Designing a minibinder for a ricin B lectin domain

The target is a ricin B lectin domain-containing protein from Polyporaceae.

Target sequence: MKTFFAVLATALTAASYVEAAIPNNTPLHINSHLDSGLALTLANNVPTAFLLVDSPGSSTPSDLSLFNLTAGEQYGQIFHDDLCITANGVTPGNALVVDTCSDDPAQLWWMAESRLTIQNADNNCITLCDEALRAVVLLEACNITIADRQEWKTFVAITRPDL

Starting binder sequence: MTIEEKIEEVEERLENAKGNYELLKQIYKEFKKDEGKSESMKYYVKKAMKLMLKLMKEYQRELKVLRKELKEEEEEEEE

All structures and binding outcomes described here are computed predictions rather than measurements.

1. What does L24R, in the binder's first helix, do to the starting design? The modelled interaction gets much weaker. Binder L24 rests against target F50, and with arginine there the binder cannot be placed reliably. A charged side chain is probably a poor substitute for leucine beside this aromatic ring. The starting design is kept.

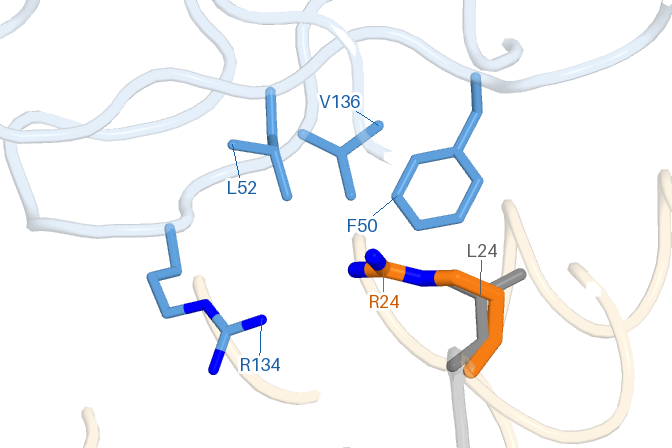
L24R laid onto the earlier design's pose near target F50, L52, R134 and V136, with the old side chain gray, the new one orange and target residues blue. Each close-up shows one of several predicted models, with close polar atoms joined by dashes; the text follows the consensus of the predictions, so the two can differ.

2. How do N20K and F31Y, both in helix 1, fare together? The calculation strongly disfavors them. Binder N20 hydrogen-bonds to target N44 and T48 and touches F50, while binder F31 lies against target R134. The variant's own contacts are uncertain. Lysine may be too long to reproduce the asparagine's bonds, or the tyrosine hydroxyl may fit badly, and neither mutation is kept.

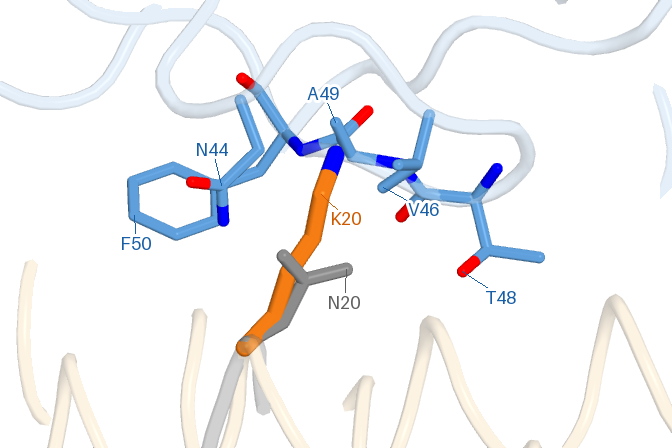
N20K laid onto the earlier design's pose, with target N44, T48 and F50.

3. What happens when I27A shortens a side chain in helix 1? This mutation is predicted to be very damaging and is dropped. Binder I27 spans target F50 and R134, whereas the alanine variant finds no dependable position on the target. A lone methyl group is presumably too small to fill the space between those residues.

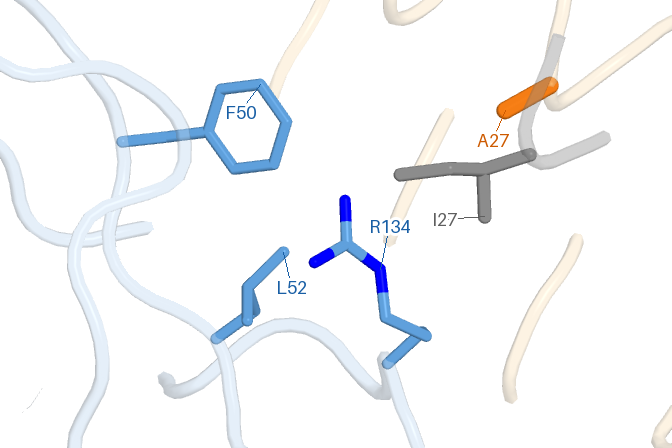
I27A beside target F50, L52 and R134.

4. What comes of pairing E30D in helix 1 with A48L in helix 2? The modelled interaction gets stronger, making this the best design so far. Binder A48 only grazes target A95, but leucine reaches a nonpolar patch of target F50, V136 and L138. The shorter D30 gives up the salt bridge from E30 to target R134. Elsewhere, binder F31 and M41 gain contacts and Y44 gains a hydrogen bond to target E140, while binder R13 and I27 lose some packing. Both mutations are carried forward, though neither can be credited alone.

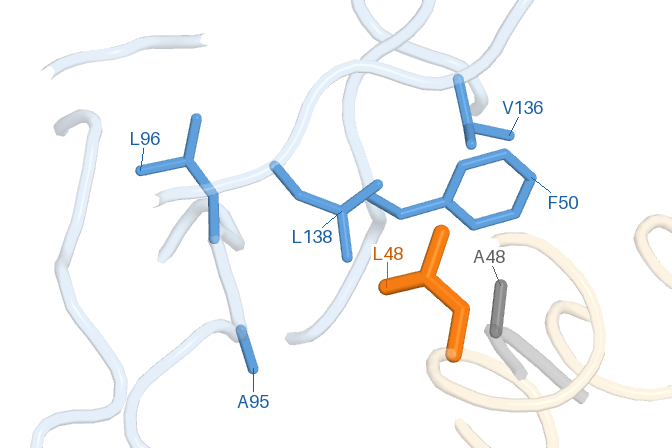
A48L among target F50, A95, V136 and L138.

5. Does the prediction change with L48G and M52R in helix 2? Yes, this variant is heavily disfavored against the best design so far and is set aside. Glycine removes the side chain that meets target F50, V136 and L138, and arginine replaces a methionine that just brushes target T48 and V97. No trustworthy arrangement of the complex emerges. Glycine may loosen the helix, and the new charge may be hard to accommodate.

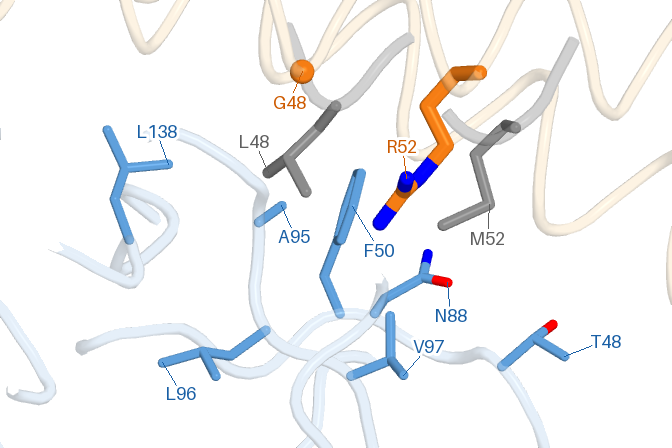
L48G and M52R with target T48, F50, V97 and L138.

6. What is the effect of L24Q in helix 1 with M52F in helix 2? The pair is predicted to be very damaging and is not kept. Binder L24 normally touches target F50, while binder M52 scarcely reaches the target, and the variant's placement is too uncertain to compare. Glutamine, like arginine earlier, puts a polar group beside F50, a plausible cause, although the rigid ring at binder position 52 could also contribute.

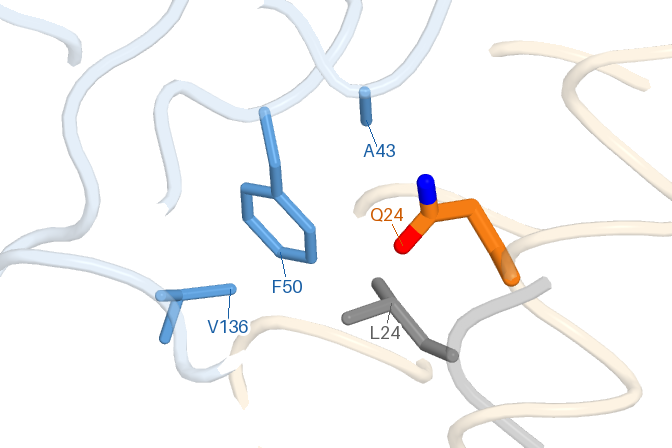
L24Q near target A43, F50 and V136.

7. How does the design respond to N16M in helix 1 and K37R in the loop? The modelled interaction stays about the same. Binder N16 touches target V46 and hydrogen-bonds to the backbone of P47, whereas methionine simply leans on P47. Binder R37 bonds to the backbone of target L133, where lysine has no steady partner. Binder A17 gains contact with target T48, but binder N20, F31 and M41 each lose some packing. Gains and losses may cancel, and the best design so far is unchanged.

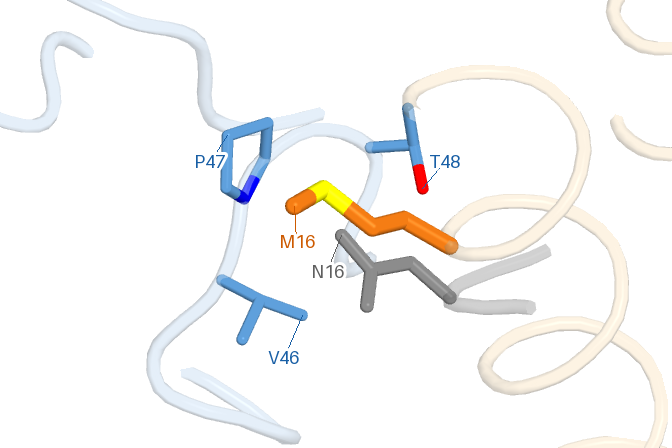
N16M alongside target V46, P47 and T48.

8. What follows from F31Y in helix 1 and Y44D in helix 2? Predicted binding falls sharply, so both are discarded. Binder F31 contacts target A132, R134 and A135, and binder Y44 covers target C129 and L138 while hydrogen-bonding to E140. The variant has no reliable binding geometry. Aspartate could be repelled by E140, but F31Y now appears in two strongly disfavored variants and may share the blame.

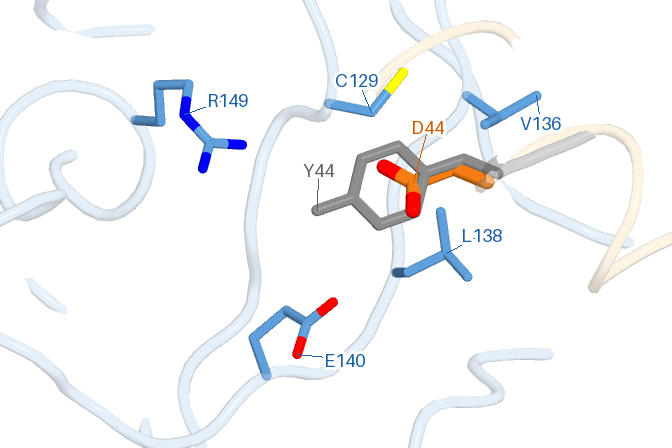
Y44D laid onto the earlier design's pose, with target C129, L138 and E140.

9. Where do N20R in helix 1 and K54L in helix 2 leave the design? The modelled interaction becomes far weaker, and neither is retained. Binder N20 bonds to target N44 and T48, whereas binder K54 only skims target T91 and P92. The new contacts cannot be read with confidence. Together with N20K, this suggests that long, positive side chains suit position 20 poorly, though neither substitution is tested alone.

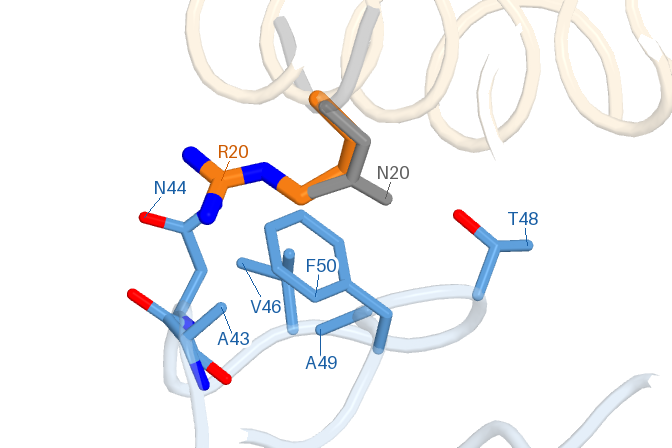
N20R laid onto the earlier design's pose, with target N44, T48 and F50.

10. What do two serines, A17S in helix 1 and Y44S in helix 2, bring? They are predicted to be advantageous, and both join E30D and A48L in the best design so far. Binder position 17 makes only glancing contact with target T48, before and after. Binder S44 still touches target C129 and L138 but lacks tyrosine's hydrogen bond to E140. The ring and its bond thus seem dispensable, although the contacts do not explain the improvement.

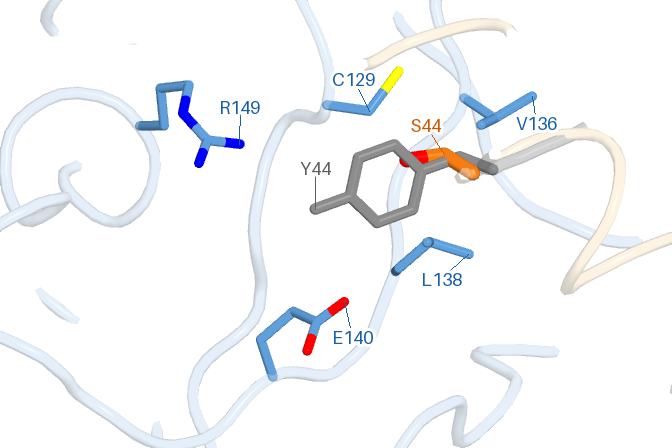
Y44S facing target C129, V136, L138 and E140.

11. How are S44A and K47W, both in helix 2, received? The calculation disfavors them, and the best design so far stands. Alanine keeps the serine's contacts with target C129 and L138. Binder K47, however, touches target G93 and forms a salt bridge with E140, while tryptophan merely brushes target N94. Binder L51 also loses contact with target A95. Losing the lysine is the likelier cause, but this variant does not isolate it.

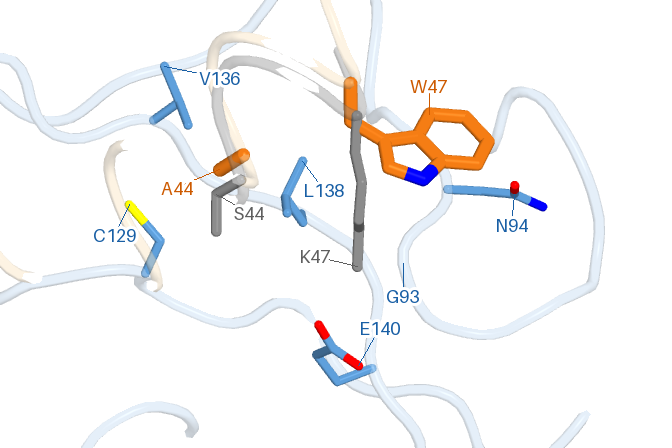
K47W and S44A with target G93, N94, C129, L138 and E140.

12. What about the neighboring helix 1 mutations L23E and L24F? They are predicted to be highly damaging and are left behind. Both binder leucines sit against target F50, and without them the model cannot settle on a placement. Glutamate brings charge to a nonpolar contact, and phenylalanine, though hydrophobic, may have an unsuitable shape.

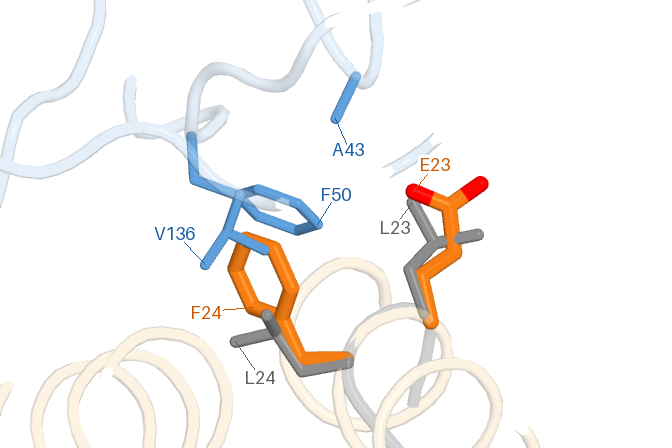
L24F and L23E laid onto the earlier design's pose, near target A43, F50 and V136.

13. What results from N16S in helix 1 with L51Q in helix 2? The modelled interaction gets much weaker, so neither goes forward. Serine still touches target V46 but loses asparagine's hydrogen bond to the P47 backbone. Glutamine, like leucine, meets target A95, and binder K47 stops resting on target G93. Since the N16M variant loses the same bond with no net cost, the polar group at binder position 51 may matter more, though that earlier variant also gains other contacts.

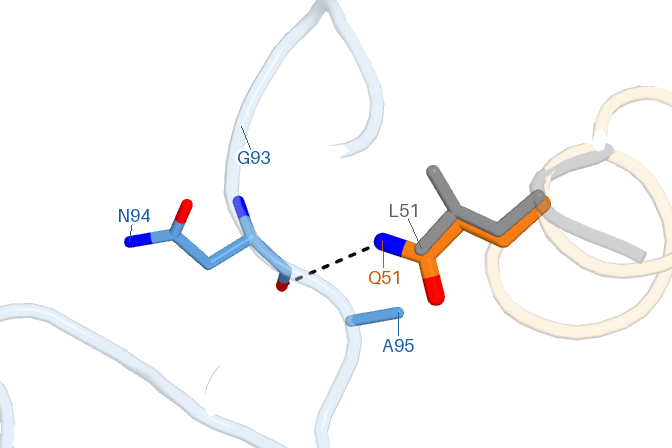
L51Q next to target G93, N94 and A95.

14. How does R13S, in helix 1, perform on its own? It is strongly disfavored by the calculation, and arginine stays. Binder R13 forms a salt bridge with target D99, while serine makes no lasting contact. With no other mutation involved, the likely explanation is that this position needs both reach and positive charge to engage the aspartate.

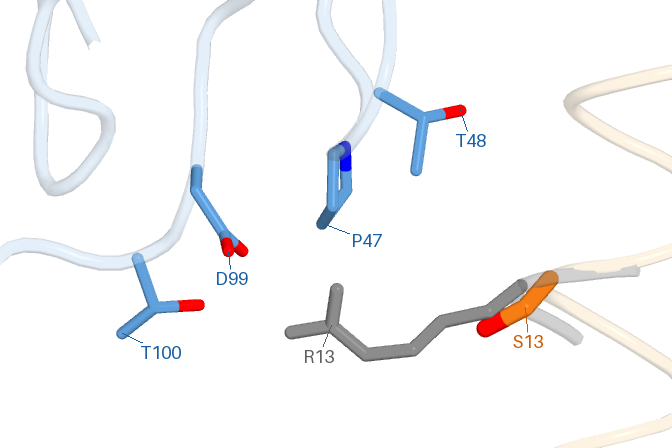
R13S with target P47, T48, D99 and T100.

15. What happens with F31W in helix 1 and M41S in helix 2? Predicted binding is much weaker, and the pair is rejected. Tryptophan touches target A135 in place of phenylalanine's partners, A132 and R134. Binder M41 lies across target C129, D130, A135 and V136, while serine reaches only D130, adding a hydrogen bond there. Binder K37 gains a contact, but S40, S44 and K47 lose some of theirs. The new bond probably cannot make up for the lost packing, though either mutation could be responsible.

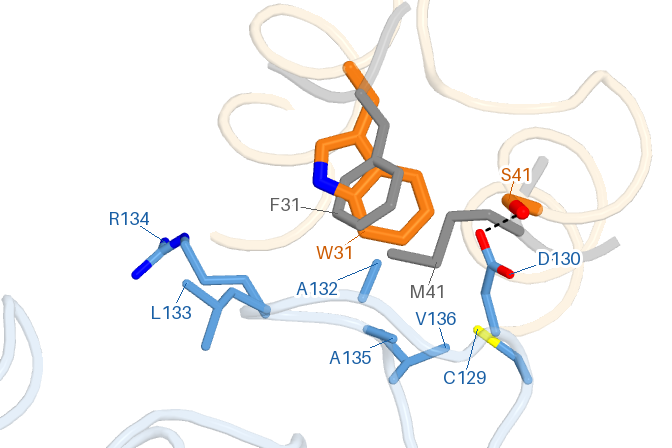
F31W and M41S among target C129, D130, A132, R134, A135 and V136.

16. What does L48A, a return to the starting residue in helix 2, do? It is favored by the calculation and is kept. Leucine contacts target F50, A95, V136 and L138, while alanine touches only V136. Binder S38 and S40, however, gain hydrogen bonds to target D130, and binder I27 regains target R134. In exchange, binder F31 leaves R134, and binder S40 and M41 lose their contacts with target C129. The smaller residue may let the helices settle more favorably in this background, so leucine's extra contacts need not be what helped in variant 4.

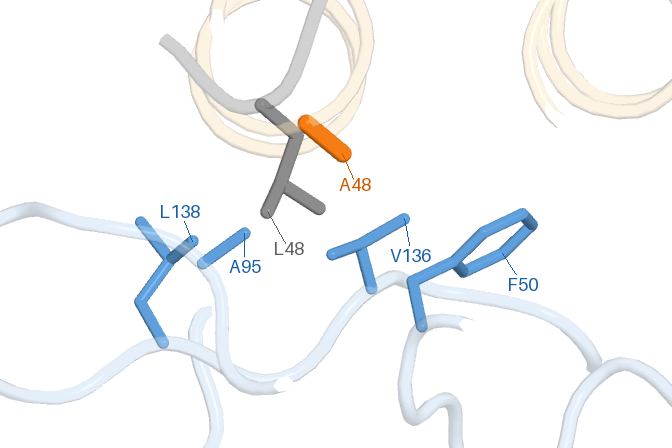
L48A with target F50, A95, V136 and L138.

The best design overall is variant 16, which differs from the start by A17S, E30D and Y44S. The calculation favors it by a large margin over the starting design and models its interface with confidence.

Final binder sequence: MTIEEKIEEVEERLENSKGNYELLKQIYKDFKKDEGKSESMKYSVKKAMKLMLKLMKEYQRELKVLRKELKEEEEEEEE

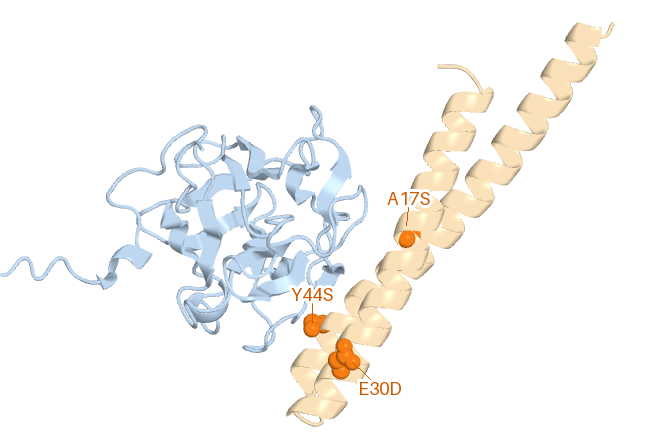
The whole final complex, with the target pale blue, the binder pale orange and the side chains changed by A17S, E30D and Y44S as orange spheres.

For this target, the predictions favor a first helix that covers target F50 with aliphatic side chains at L23, L24 and I27, and offers F31 to target A132. Polar partners complete that face: binder R13 for target D99, binder N16 for the backbone of target P47, and binder N20 for target N44 and T48. Single mutations give the clearest support for binder R13, L24 and I27.

In the loop and second helix, the favored design presents S38 and S40 to target D130, M41 to target A135, K47 to target G93 and L138, and L51 to target N88 and A95. Small side chains at binder positions 44 and 48 suffice near target V136, and the salt bridge from binder position 30 can be spared.

The predictions argue against placing charged or polar residues at binder positions 23 and 24, or shortening R13 or I27. On the less certain evidence of paired mutations, which also applies to position 23, they discourage long positive residues at 20, larger rings at 31, serine at 41, aspartate at 44, tryptophan at 47, glycine at 48 and glutamine at 51.